How can a small protein grip a surface where aromatic rings lie among acidic side chains, small polar groups and open backbone? That is the problem posed by this site on a ribbon-helix-helix protein CopG domain-containing protein, and the binder facing it is a 68-residue minibinder. All structures here are computer models, and every effect on binding is predicted from them rather than measured.

Target sequence: MKKIIDNRRYDTDTAKEIGCDGYSNRSDFGFWQETLYQKRTGEFFLHGEGGPSSKYAKTVGQNEWTGGEKIIPLSFENARDWAEKHLEADEYEAVFGPVEEDDSKRLISLSLSNMAVETLKRLAAESGKSQSEIVTEMILK

Starting binder: GREQMLRVLRDMEPQYGRVELIGLEYGVYLVKAEYSWLVFSARLSRFVVFDTFEEAEARYNLWVEQLQ

In silico complex, binder last:
Amino acid sequence: MKKIIDNRRYDTDTAKEIGCDGYSNRSDFGFWQETLYQKRTGEFFLHGEGGPSSKYAKTVGQNEWTGGEKIIPLSFENARDWAEKHLEADEYEAVFGPVEEDDSKRLISLSLSNMAVETLKRLAAESGKSQSEIVTEMILK
Amino acid sequence: GREQMLRVLRDMEPQYGRVELIGLEYGVYLVKAEYSWLVFSARLSRFVVFDTFEEAEARYNLWVEQLQ
């Protein structure tokens, strides 16, 4: 399926298939399936399809439905949430990285402007918090 | 199978009330609901609701013939 949504191209033939989940099989009129894809740009989307009594059904008249399909663009966070709910752990970790089971901290190195560094020093001094605590709180807001 | 068919019918009851299977040929279902008649086929990817048996039976026979 190929679609343009908000000036972005989505194409199930060229995107990387991450994994799928669904309900029943194609002989069931309530059948549905969702497949998570990732574009070469790193953006995520779902391709959903299903039968005439599924959540992907489309109306074709008064009180009449057919099966349908849809492209649903996803944010990184929504794609991760979908993968957590619907995929096996190995499928999830292949895309989103290994799960960290504790609240451990990692050391990173950043180059910041002089004004940002001086501001961070001042905020830490005023609050009594570490520079790392200040940055953590500002990012997680 | 029969158990999947029964689950499918039960899943309709919240919206259509108590249902009874009246006919099933070539994967086309004719179902009596509380105040309506349902005709559907996964193979045709179609689901339709009628007010009368005569309309539903006509559609059922049409789709059965199409899939024979």

At the start, the binder's fourth strand pairs with the target backbone at Asn63, Trp65 and Gly67, while its first helix and third strand meet the target loop carrying Phe29. Each mutant is compared with the parent sequence, meaning the best design so far.

What does G27E do in a binder loop? It is predicted to be helpful, and this mutant becomes the parent sequence. Neither the glycine nor the glutamate holds a steady contact with the target at this stage, so the contacts do not explain the gain.

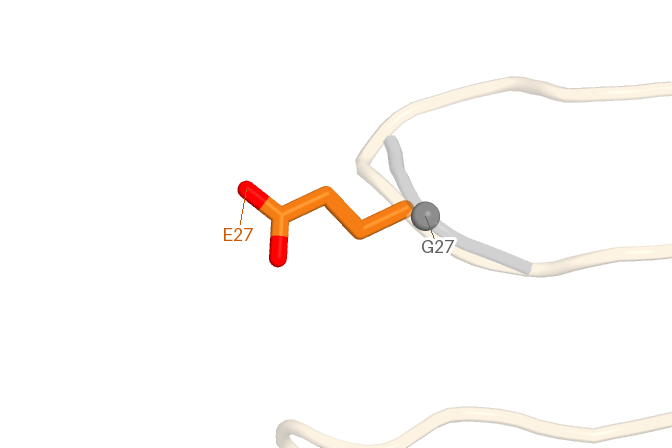
G27E has no target residue near enough to draw; close-ups show the old side chain in gray, the new one in orange and target residues in blue. Throughout, dashed lines are the polar contacts of just the one model drawn; only those that persist from model to model count as bonds in the text.

How does the fourth strand respond to S45T? The mutation is predicted to be very harmful and is dropped. The binder's Ser45 hydrogen-bonds through its backbone to target Thr66, and also bonds to the backbone of target Gly67. With threonine, the binder has no reliable placement. The hydroxyl survives, so the added methyl group may crowd a spot where the two backbones run close.

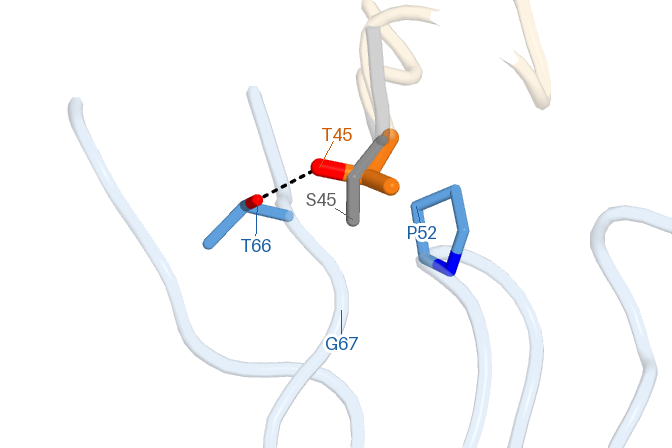
S45T is shown with target Pro52, Thr66 and Gly67.

What follows from R59M in the second helix? This mutant is expected to be a much weaker binder, and the parent sequence stands. The binder's Arg59 forms a salt bridge with target Glu64. Methionine is long but uncharged, and losing that pairing is a likely reason why no convincing complex emerges.

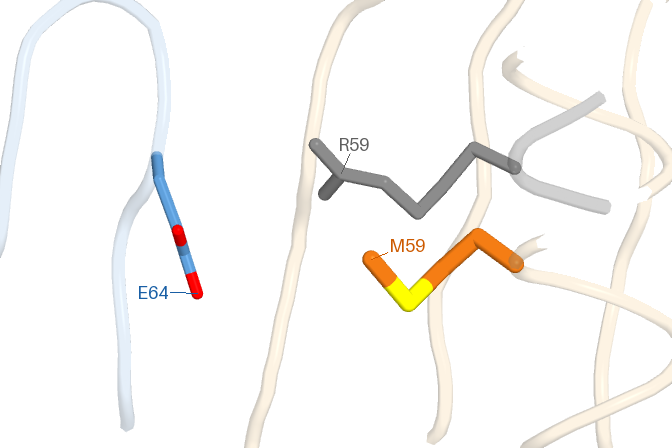
R59M appears beside target Glu64.

What about W63K, further along that helix? It is predicted to be strongly deleterious and is discarded. The binder's Trp63 only grazes target Glu64, yet with lysine the whole binding arrangement becomes uncertain. So slight a contact hardly explains the loss; the large ring may instead support the binder's own fold.

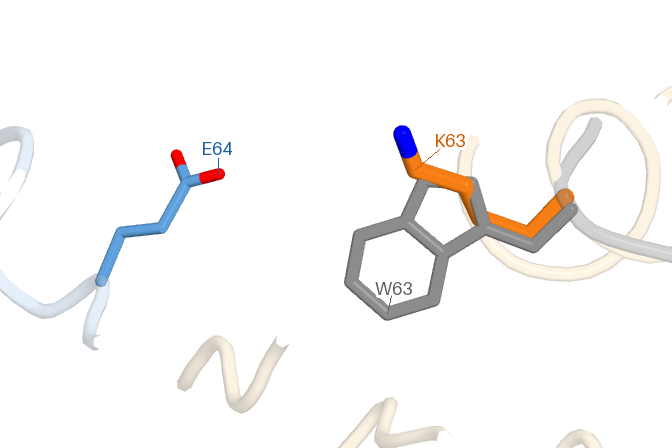
W63K is drawn with target Glu64.

How do M5Y in the first helix and A42Q in a loop fare together? The pair is predicted to be harmful, and neither is kept. Binder position 5 has no lasting target contact with either side chain. Ala42 rests against target Ser27; glutamine keeps that contact, reaches target Phe29 and hydrogen-bonds to the backbone of target Arg26. The binder's Asp11 also gains a hydrogen bond to target Tyr23, and its Arg46 settles against target Val60 and Glu64. These added contacts do not explain the decline, and neither mutation can be blamed alone.

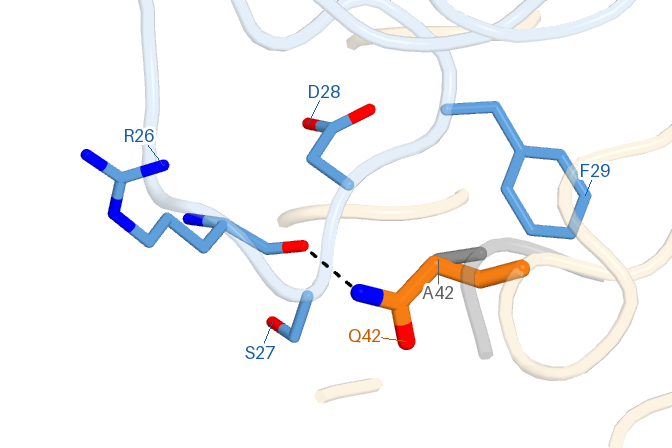
A42Q is shown with target Arg26, Ser27, Asp28 and Phe29.

What happens with R46D on the fourth strand? A far weaker binder is expected, so arginine stays. The binder's Arg46 makes a salt bridge to target Glu64, whereas the mutant cannot be placed with confidence. Aspartate would put one negative charge near another, probably turning attraction into repulsion.

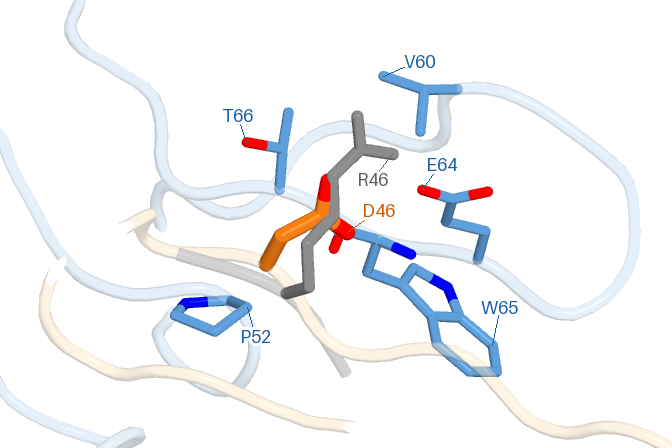
R46D appears with target Pro52, Val60, Glu64, Trp65 and Thr66.

Where does F40G, on the third strand, lead? It is predicted to be severely harmful and is set aside. The binder's Phe40 lies against target Phe29, and with glycine the model finds no dependable fit. Removing the ring presumably uncovers nonpolar surface, and glycine's flexibility may also loosen the strand.

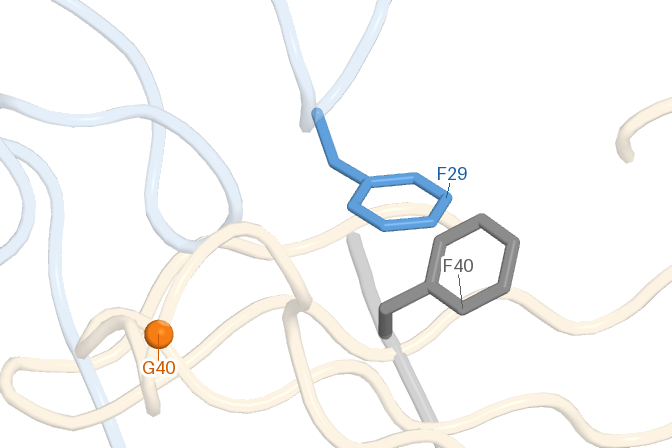
F40G is laid onto the earlier design's pose, beside target Phe29.

How does R59Q fare in the second helix? It is predicted to be highly deleterious and is not kept. The parent's salt bridge to target Glu64 again gives way to an ill-defined complex. Glutamine can donate hydrogen bonds but, like methionine, has no charge, which suggests that polarity alone is not enough here.

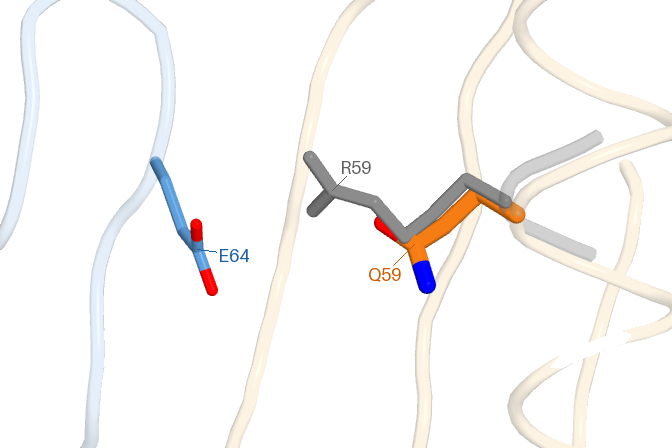
R59Q is drawn beside target Glu64.

What comes of pairing F40Y on the third strand with Q66E in the second helix? The combination is predicted to be neutral, leaving the parent sequence unchanged. Tyrosine preserves the contact with target Phe29 and also meets target Pro52, while binder position 66 has no steady partner on the target before or after. Keeping an aromatic ring seems sufficient, though the two effects are not separated here.

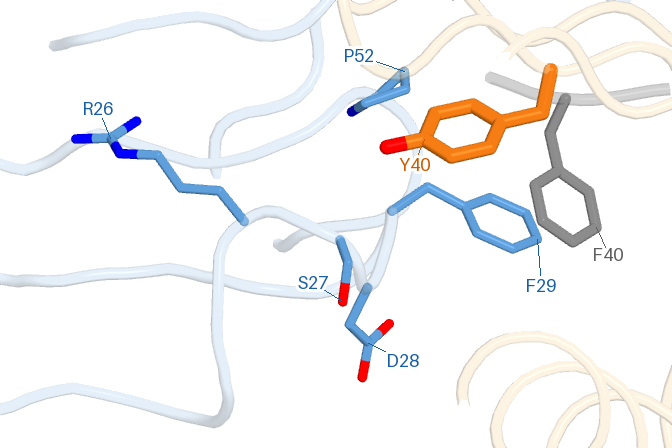
F40Y is shown with target Arg26, Ser27, Asp28, Phe29 and Pro52.

What is the effect of L6E in the first helix? It is predicted to be harmless but brings no gain, and is not adopted. Neither side chain engages the target consistently. A hydrogen bond appears between binder Asp11 and target Tyr23, with no evident benefit overall.

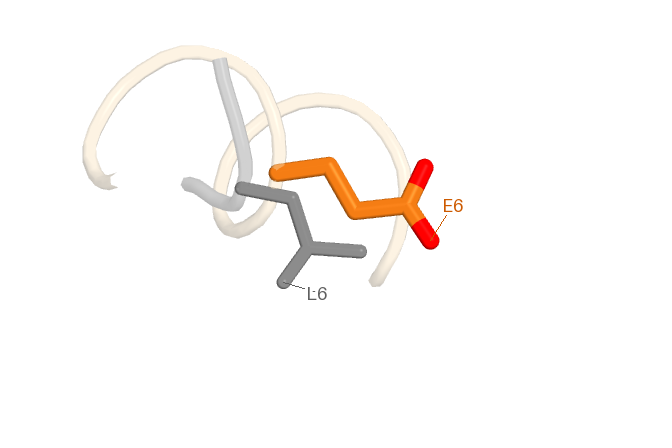
L6E is shown with no target residue close enough to draw.

How does a binder loop take E34P? This mutant is expected to be a stronger binder and becomes the parent sequence, retaining G27E. Position 34 makes no steady target contact either way, but the first helix changes partners: its Gln4 hydrogen-bonds to target Asp28, its Arg7 leans on the same residue, and its Asp11 bonds to target Tyr23, while its Val8 leaves target Phe29. Proline restricts backbone motion, so it may act indirectly by stiffening the loop.

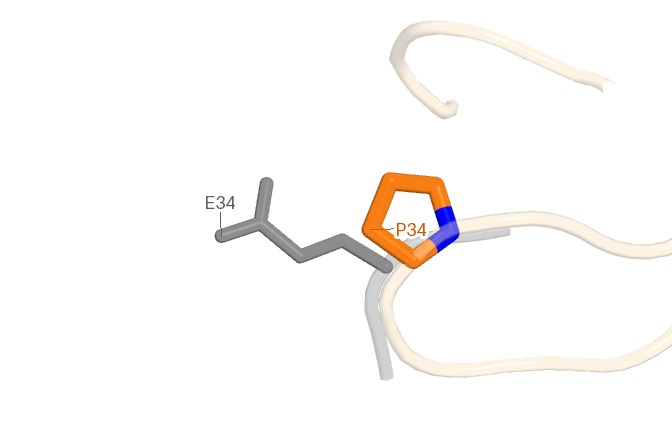
E34P appears without target residues, as none is near enough.

What do Q15I in the first helix and L62E in the second do together? They are predicted to be deleterious, and both are left behind. The binder's Gln15 has no regular target contact, and isoleucine merely brushes target Phe29 and Ser53. Binder position 62 has none in either form. The contacts offer no clear cause, and the loss could come from either mutation or both.

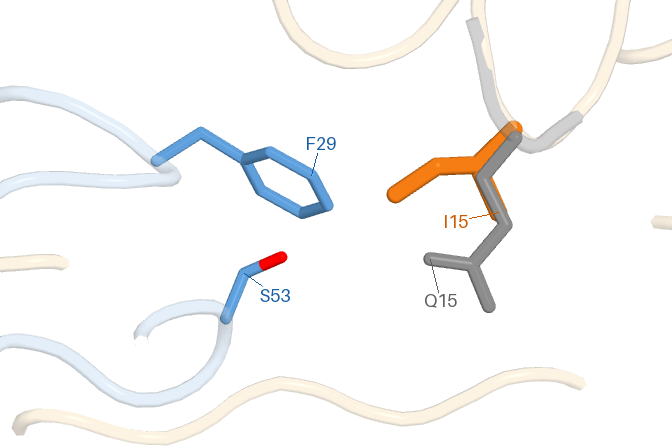
Q15I is drawn with target Phe29 and Ser53.

What does W63N do to the second helix and the complex? The mutant is expected to be a much weaker binder and is rejected. Tryptophan's faint contact with target Glu64 is replaced by no trustworthy binding position at all. Lysine and asparagine both remove a broad hydrophobic ring, which strengthens the inference that this residue holds the binder in shape.

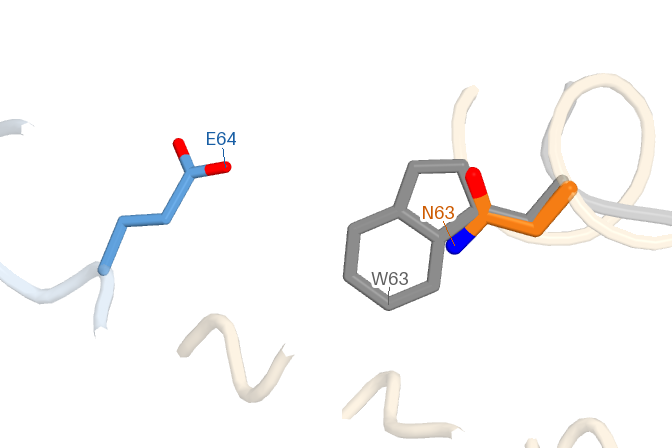
W63N is shown near target Glu64.

And E65K, a charge reversal in the same helix? It is predicted to be neutral, so the parent sequence stays. Neither glutamate nor lysine at this binder position keeps in touch with the target, which may be why the sign of the charge matters so little.

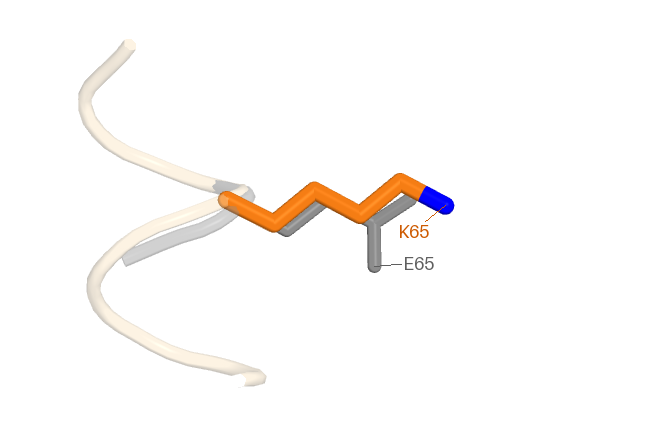
E65K is shown with no target residue in drawing range.

How does F40Y behave alone? It is predicted to be harmless, with no advantage to carry forward. In the current parent sequence, Phe40 sits against target Asp28, Phe29 and Pro52. Tyrosine keeps the latter two contacts and hydrogen-bonds to the target backbone at Ser27 and Asp28. Meanwhile, binder Gln4 loses its bond to target Asp28, and binder Asp11 no longer lies close to that like charge. These changes may offset one another, and the new bonds may only repay the cost of taking a hydroxyl out of water.

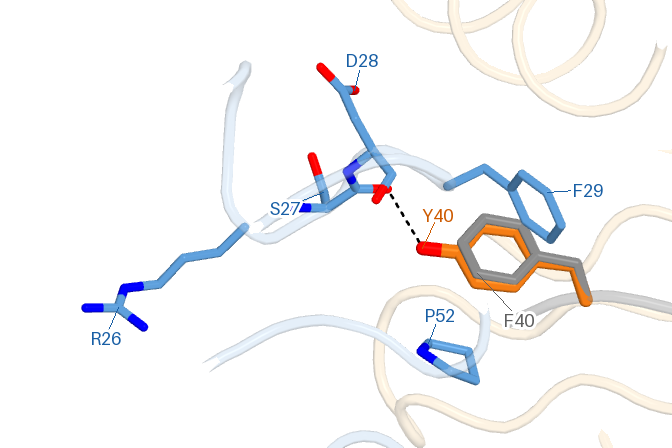
F40Y appears among target Arg26, Ser27, Asp28, Phe29 and Pro52.

What does the same exchange do on the fourth strand, as F47Y? It is predicted to be very harmful, and phenylalanine is retained. Both rings contact target Phe29, Pro52 and Trp65, and the backbone hydrogen bond with Trp65 persists. However, binder Gln4 loses its bond to target Asp28, and binder Asp11 loses both its bond and its packing with target Tyr23. The hydroxyl may fit poorly among these nonpolar neighbours and shift the first helix.

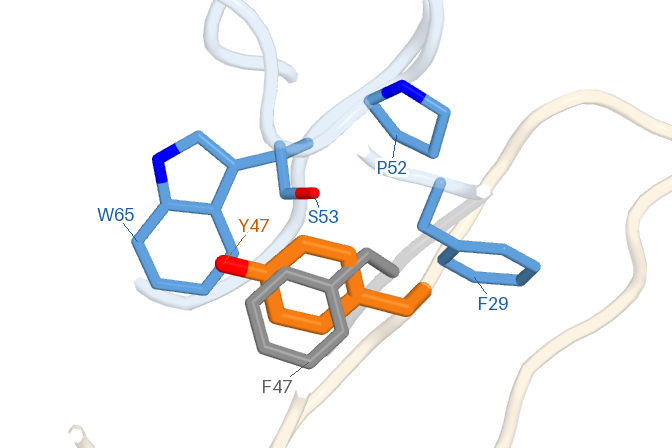
F47Y is shown with target Phe29, Pro52, Ser53 and Trp65.

What results from P14A in the first helix together with S41A on the third strand? The pair is predicted to be beneficial, and both enter the parent sequence. Neither position contacts the target steadily, before or after. Elsewhere, binder Glu27 gains a hydrogen bond to target Ser27, and binder Asp11 is no longer near the like charge of target Asp28, although binder Gln4 loses its bond to that aspartate. Alanine suits a helix better than proline and is less polar than serine, so the fold may settle differently, but neither mutation can take the credit alone.

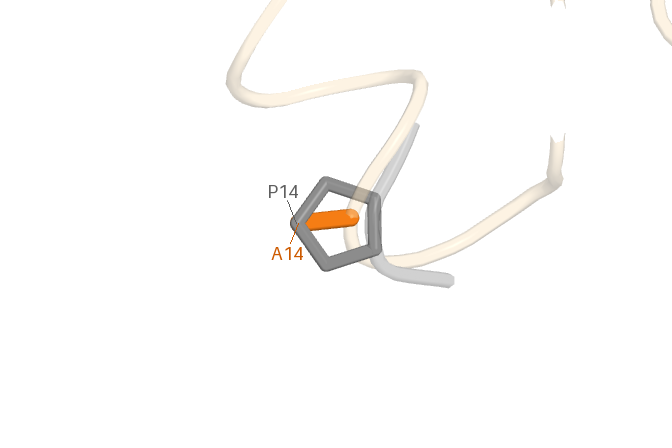
P14A is drawn with no target residue near enough to include.

How does F47W fare on the fourth strand? A far weaker binder is expected, and the parent sequence is kept. Tryptophan maintains the contacts with target Phe29, Pro52 and Trp65, including the backbone bond, and also reaches target Ser53. New hydrogen bonds join binder Gln4 to the backbone of target Ser27 and binder Gln15 to target Ser53. These gains do not account for the loss. Since tyrosine and tryptophan are both larger than phenylalanine and both add a polar group, this spot may be strict about size or polarity.

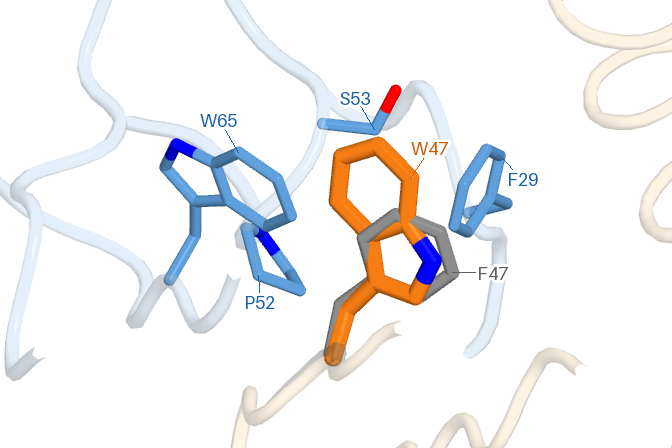
F47W appears with target Phe29, Pro52, Ser53 and Trp65.

The best design overall carries P14A, G27E, E34P and S41A, and is expected to be a much stronger binder than the starting design.

Final binder: GREQMLRVLRDMEAQYGRVELIGLEYEVYLVKAPYSWLVFAARLSRFVVFDTFEEAEARYNLWVEQLQ

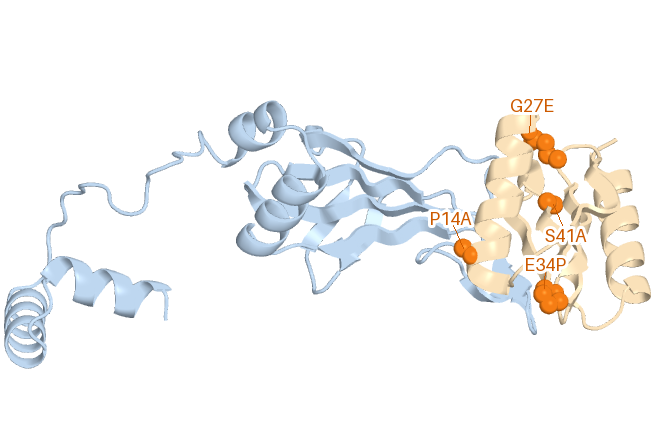
The whole final complex is shown with the target in pale blue, the binder in pale orange and the side chains that differ from the start as orange spheres.

The predictions favor a binder that pairs a strand with the target backbone, using binder Ser45, Phe47 and Val49 against target Gly67, Trp65 and Asn63. On that strand they prefer a small, unbranched serine at 45, and phenylalanine at 47 among the target's Phe29, Pro52 and Trp65. Binder position 40 calls for an aromatic ring against target Phe29, with phenylalanine and tyrosine about equal. Arginines at binder positions 46 and 59 supply positive charge for target Glu64, and tryptophan is favored at 63, probably for structural support. Around this core, the final model has binder Arg7 pairing with target Asp28, binder Arg10 and Asp11 bonding to target Tyr23, and binder Glu27 bonding to target Ser27, although no mutant isolates these bonds.

The predictions argue against removing either charge that faces target Glu64, branching binder position 45, enlarging the ring at 47, or stripping the rings from 40 or 63. Extra contacts alone do not promise a better design: the predicted gains all come from positions with no steady target contact when mutated, with the central aromatic and charged side chains left in place.